The target was a DUF2271 domain-containing protein from Chloroflexota.

Target sequence: MLRLTLYWQAQKEMEASYKVFTHLLDENSRLWGQKDDIPCKGRHPTTEWLPGEVVVDEYEIAVKPDAPSGEYVLEVGMYDAATGERLPVYINGQRSPGDRVLLEPSIVVKRQGEG

Starting nanobody, numbered sequentially along the chain: QVQLQESGGGLVQAGDSLRLSCAASGRTFDVPIMGWFRQAPGKEREFVAASSRSTFYADSVKGRFTISRNNAKNTVYLQMNSLKPEDTAVYYCVAMDALDPNGDLVSPSKVYWGQGTQVTVSS

All structures and binding effects described here were predicted by computation, not measured in a lab.

## Candidate 1: P32V

P32V scored about level with the starting nanobody. In CDR1, proline had only grazed target S29, and valine likewise just brushed target S29 and R100. Binder V106 lost its contact with target H23. Exchanging small nonpolar side chains at the edge of the interface seemed to matter little, so the start remained the working design.

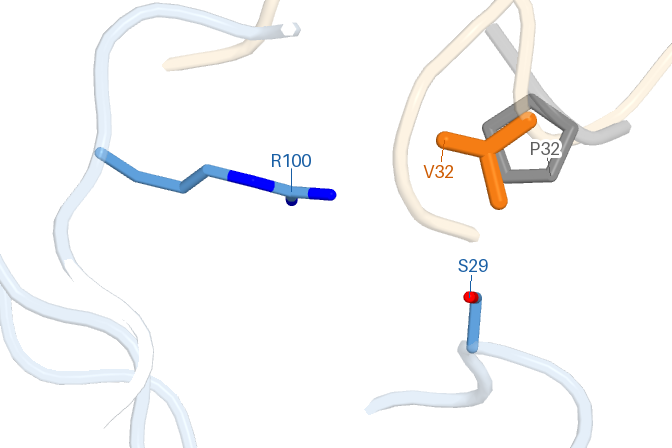
P32V beside target S29 and R100, with the old side chain gray, the new one orange and target residues blue. In every panel, a dashed line is a polar contact in that particular model; the text counts only contacts that most of the models share.

## Candidate 2: S52L+S54F+A98R

The calculation strongly disfavored S52L+S54F+A98R, which was discarded. Both CDR2 serines had hydrogen-bonded to target N28, while A98 in CDR3 lay lightly against target L25 and S29. No reliable binding pose emerged. All the replacements were much bulkier, so crowding was plausible, but no single edit could be blamed.

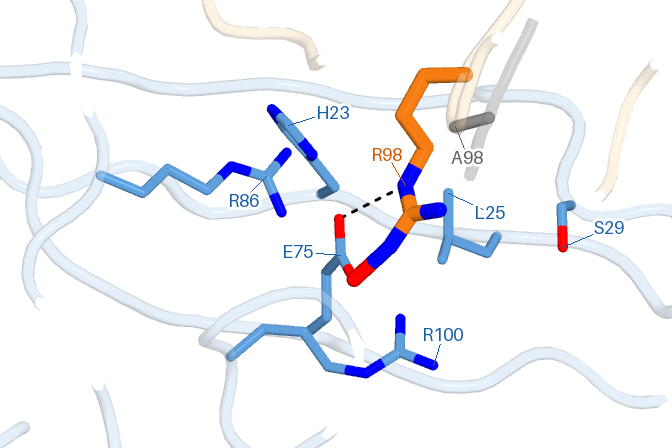
A98R with target H23, L25, S29, E75, R86 and R100.

## Candidate 3: S109N

With S109N, the nanobody was expected to be a stronger binder, and this became the working design. Either side chain at this CDR3 position only skimmed target R86, so direct contact did not explain the gain.

The differences lay elsewhere. Binder R53 gained a backbone hydrogen bond to target N28, P108 reached target H23, and K110 settled against target R86. Binder D97 no longer sat near the similarly charged target E75, although F29 and V106 lost contacts. A subtle repositioning of the loops may have been responsible.

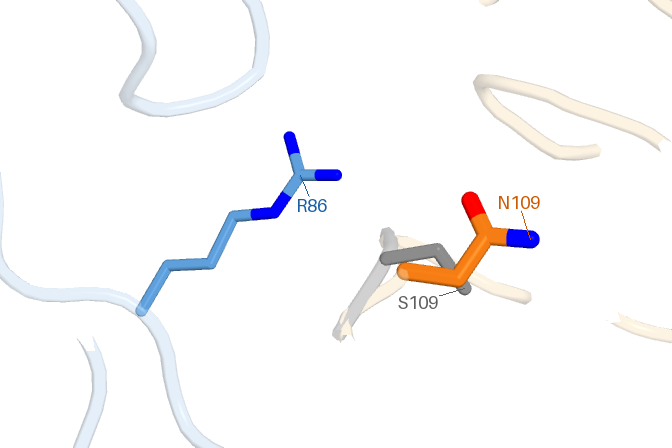
S109N next to target R86.

## Candidate 4: F56I+N109S

F56I+N109S scored far below the working design and was dropped. The CDR2 phenylalanine had rested against target N28 and R30, whereas isoleucine reached only R30. Nearby, binder S52 lost a hydrogen bond to target N28, and R53 lost its packing against target E27. A flat ring may cover this loop better than a branched side chain, but the candidate also undid the helpful S109N, so either edit could have contributed.

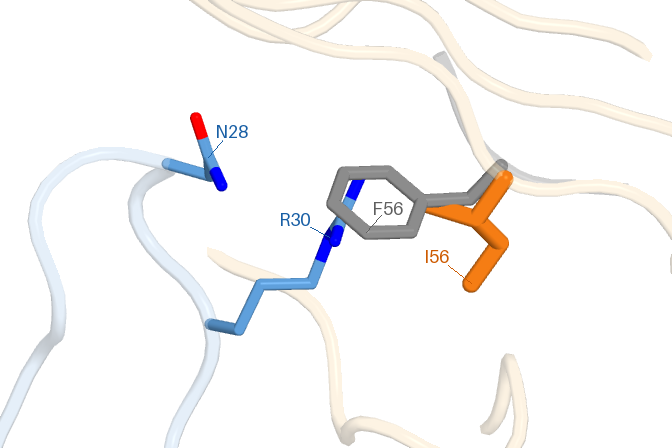
F56I with target N28 and R30.

## Candidate 5: S54Y

The calculation had no real preference for or against S54Y, and S54 stayed. Tyrosine gave up serine's side-chain hydrogen bond to target N28, kept the backbone one, and lay against target E27 and N28. Binder S52 and P101 also lost hydrogen bonds, to target N28 and R30 respectively. The new packing perhaps offset those losses, and position 54 apparently had room for a ring.

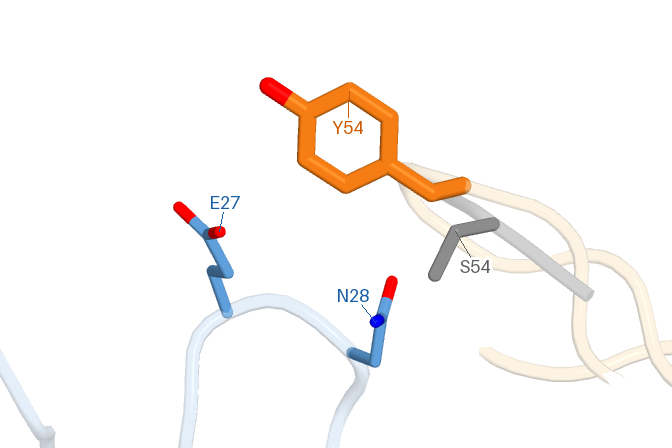
S54Y with target E27 and N28.

## Candidate 6: P101F+S107G

P101F+S107G was expected to be a much weaker binder and was not kept. In CDR3, P101 had nestled against target L31 and W32, with a backbone hydrogen bond to target R30, and the backbone of S107 had bonded to target Q34. The candidate could not be placed confidently on the target. Removing a proline and adding a glycine both tend to loosen a loop, which may have cost CDR3 its binding shape.

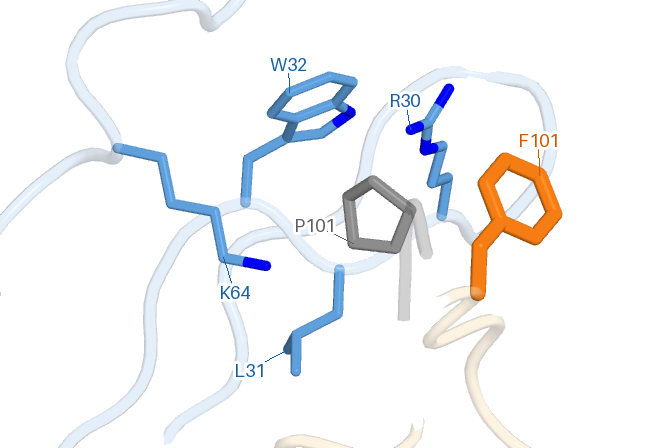
P101F with target R30, L31, W32 and K64.

## Candidate 7: S52A+K110N

S52A+K110N scored above the working design and replaced it. A52 still touched target N28, without serine's hydrogen bonds. In CDR3, K110 had lain along target R86, G98 and D99, forming a salt bridge with D99 but sitting near the positive R95. Asparagine traded all of that for a hydrogen bond to the backbone of target G98.

Binder S54 and P101 lost hydrogen bonds too, so the improvement came despite a thinner polar network. Exposed polar contacts compete with water and can be worth little. Relief of the repulsion from R95 might also have helped, but neither edit was tested alone.

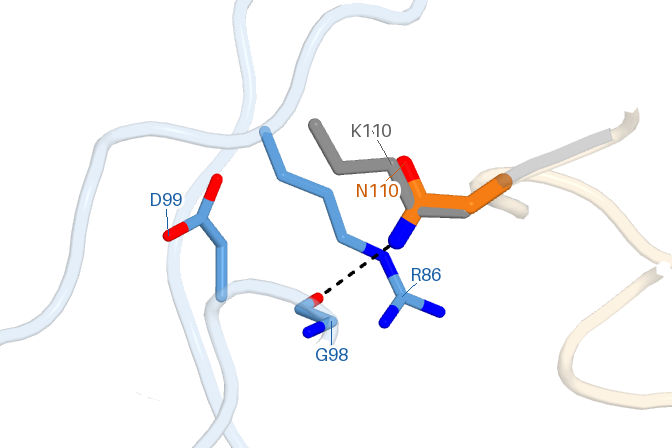
K110N with target R86, G98 and D99.

## Candidate 8: S107P

On its own, S107P was heavily disfavored, and serine was retained. The backbone hydrogen bond to target Q34 survived, while neighboring binder P108 shifted its packing from target H23 to R86. Those modest changes did not account for so large a drop. Proline restricts backbone angles, and placing one directly before P108 may have strained CDR3.

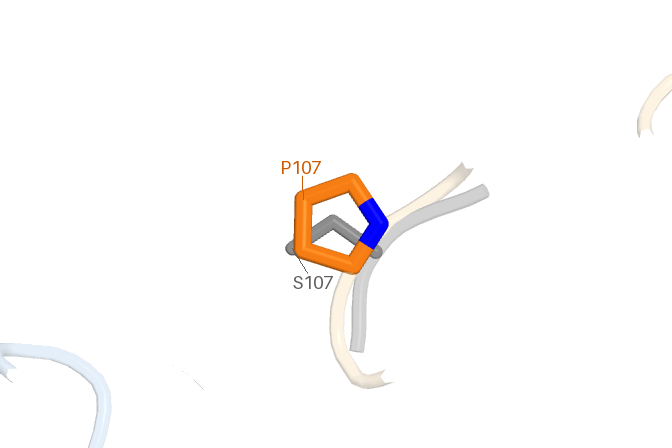
S107P, with no target residue close enough to be drawn.

## Candidate 9: F56L+L99Y+P108T

F56L+L99Y+P108T fell far below the working design in the calculation and was set aside. Binder F56 had covered target N28 and R30, and L99 had paired backbone to backbone with target S29 and L31. P108 had sat among target F21, H23 and Y79 while its backbone bonded to R86.

No dependable pose was found. Proline's nonpolar ring suits an aromatic patch, and threonine may have fitted less well, but the simultaneous changes left the cause open.

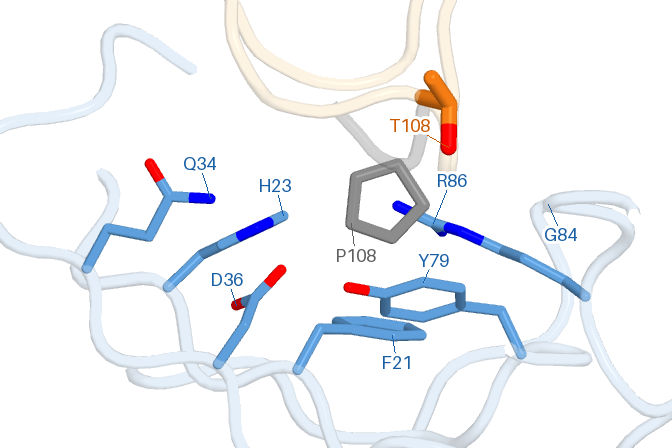
P108T with target F21, H23, Y79, R86 and their neighbors.

## Candidate 10: R53V+D97N+A98V+N110K

The calculation favored R53V+D97N+A98V+N110K, and all four edits entered the working design. V53 kept the backbone hydrogen bond to target N28 but lost arginine's packing and salt bridge with target E27. N97 gave up aspartate's salt bridge with target R86 and made only glancing contacts.

In exchange, V98 pressed against target L25 and L31, where alanine had made little contact. The restored K110 recovered its salt bridge with target D99, along with its proximity to R95, and binder P108 gained packing against target R86. Better hydrophobic filling was a plausible contributor, though the individual effects could not be separated.

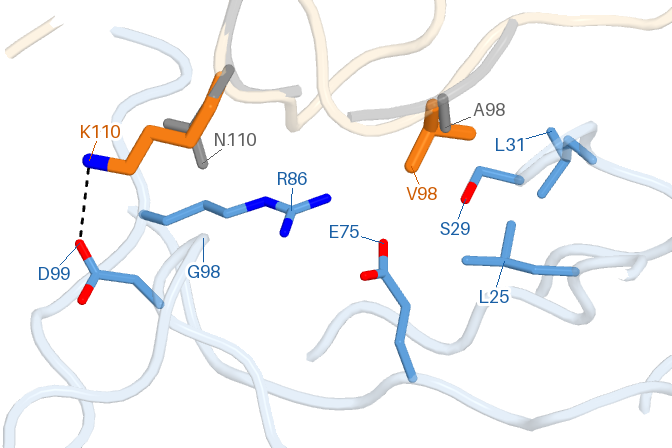
N110K and A98V with target residues including L25, L31, G98 and D99.

## Candidate 11: V53P+D100R+N109R

V53P+D100R+N109R was expected to be a far weaker binder, so the working design stood. Binder V53 had made a backbone hydrogen bond to target N28, D100 had formed a salt bridge with target K64, and N109 had brushed target G84 and R86. The modelling produced no convincing complex. The new arginines would have put positive charge near K64 and R86, and proline could have distorted CDR2; any of these might have hurt.

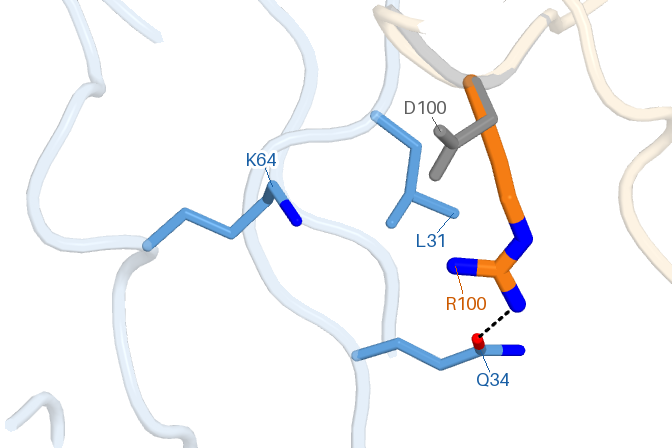
D100R with target L31, Q34 and K64.

## Candidate 12: F56W+S107T+N109S

F56W+S107T+N109S scored above the working design and took its place. Each position kept its partners: W56 lay against target N28 and R30, T107 held the backbone hydrogen bond to target Q34, and S109 skimmed target G84 and R86.

Elsewhere, binder F29 regained contact with target P97, V53 met target E27, and S54 recovered its side-chain hydrogen bond to target N28. Binder D30 and P32 lost packing. The broader tryptophan ring may have seated CDR2 better, or threonine may have steadied CDR3, but neither was isolated. Asparagine at 109 was evidently not essential in this setting.

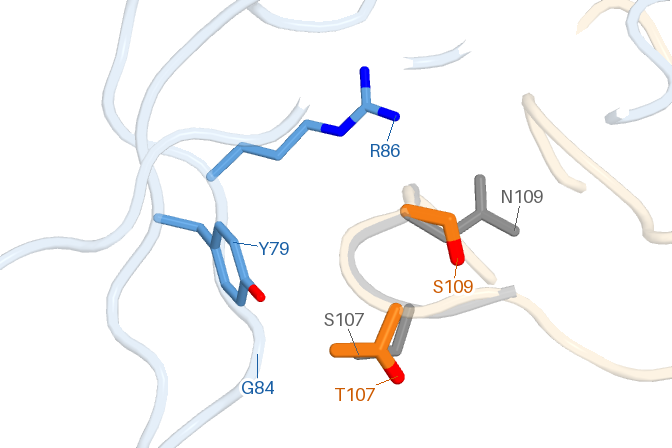
S107T and N109S with target Y79, G84 and R86.

## Candidate 13: V98S

V98S was expected to be a weaker binder, and valine stayed. Valine had fitted against target L25, whereas serine only grazed target L25, S29 and R86. Because this edit stood alone, it gave direct support to the idea that position 98 benefits from a nonpolar side chain long enough to reach the leucine.

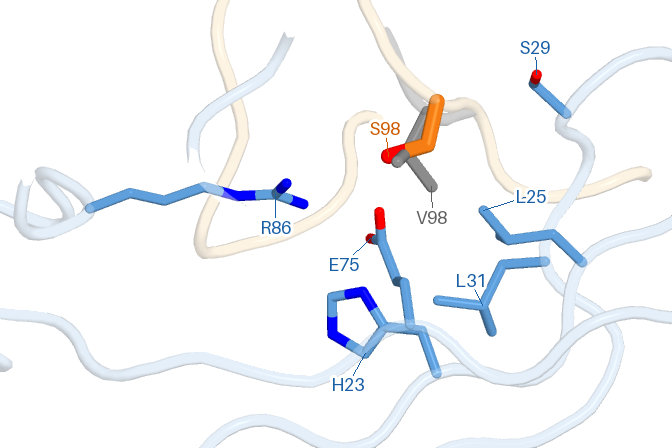
V98S with target residues including L25, S29, L31 and R86.

## Candidate 14: D30L+L99E+D100P+P101I

The calculation came out strongly against D30L+L99E+D100P+P101I, and none of it was carried forward. In CDR1, D30 had hydrogen-bonded to the backbone of target G98. Binder residues 99 to 101 had supplied the backbone pairing with target S29 and L31, the salt bridge to K64, and the packing against L31 and W32. No trustworthy pose remained. Rewriting that stretch, and moving its proline, probably changed the shape of CDR3.

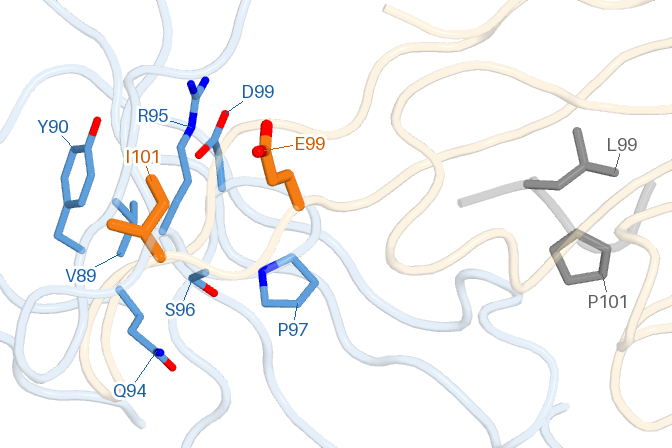
P101I and L99E, laid onto the earlier design's pose, near target residues including Y90, R95, P97 and D99.

## Candidate 15: F29I+D30R+N97A

F29I+D30R+N97A scored far below the working design and was rejected. Binder F29 had leaned on target P97, but isoleucine found no steady contact. The arginine at binder position 30 touched P97 instead, losing aspartate's hydrogen bond to target G98. Position 97 of the binder stayed peripheral, and K110 lost its packing against target D99. A poorer CDR1 fit seemed likely, perhaps worsened by added positive charge in the region of target R95, though the edits were not separated.

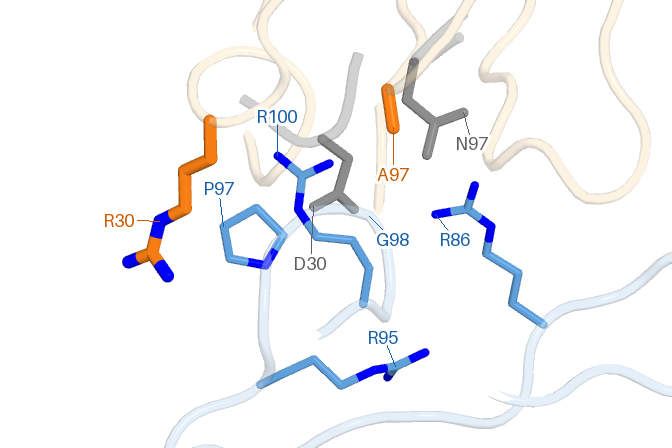
N97A and D30R with target R86, R95, P97, G98 and R100.

## Candidate 16: R27Y+F29S+P108I

R27Y+F29S+P108I was strongly disfavored, leaving the working design unchanged. Binder R27 in CDR1 had scarcely reached target R95, but F29 had covered target P97, and P108 had fitted against target F21, Y79 and R86. The pose became too uncertain to read new contacts from. Losing both the aromatic ring in CDR1 and the proline in CDR3 may have loosened the grip at separate sites.

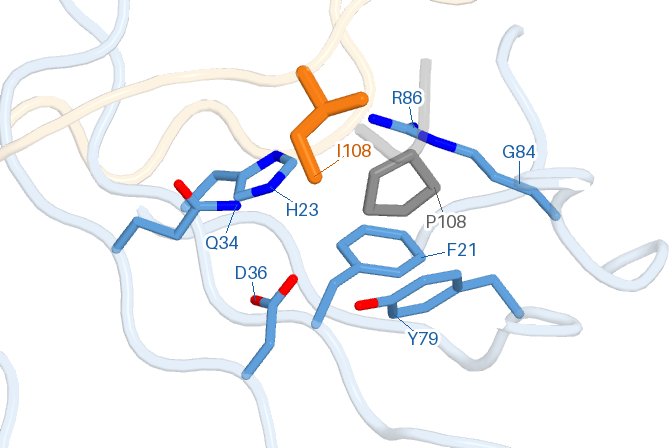
P108I, laid onto the earlier design's pose, with target F21, H23, Y79, R86 and their neighbors.

## What the predictions favor

The best design was candidate 12, which differed from the start by S52A+R53V+F56W+D97N+A98V+S107T, with positions 109 and 110 back at their original residues. It was expected to be a much stronger binder than the start, and its modelled interface was confident.

Final sequence: QVQLQESGGGLVQAGDSLRLSCAASGRTFDVPIMGWFRQAPGKEREFVAASAVSTWYADSVKGRFTISRNNAKNTVYLQMNSLKPEDTAVYYCVAMNVLDPNGDLVTPSKVYWGQGTQVTVSS

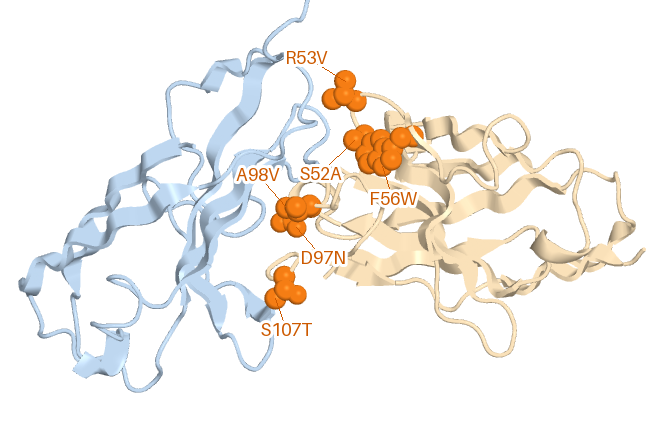
The final complex, with the target pale blue, the binder pale orange and side chains that differ from the start as orange spheres.

The predictions favored a CDR3 that kept its shape, with L99 pairing its backbone to target S29 and L31, P101 against target L31 and W32, and P108 on target F21 and Y79. They preferred a compact hydrophobic residue at 98 for target L25, and serine or threonine at 107. Acidic binder D100 complemented target K64. At binder position 110, lysine facing target D99 and asparagine bonding to G98 both appeared in improved designs.

In CDR2, the favored designs carried an aromatic residue at 56 over target N28 and R30, with backbone hydrogen bonds from 53 and 54 to N28. Position 52 stayed small, while 54 accepted serine or tyrosine. In CDR1, they kept F29 on target P97 and D30 bonded to target G98.

The clearest things to avoid, from single edits, were proline at 107 and serine at 98. Combined edits also argued, less specifically, against replacing P101 or P108, removing the aromatic rings at 29 or 56, and adding arginines near the target's positive residues.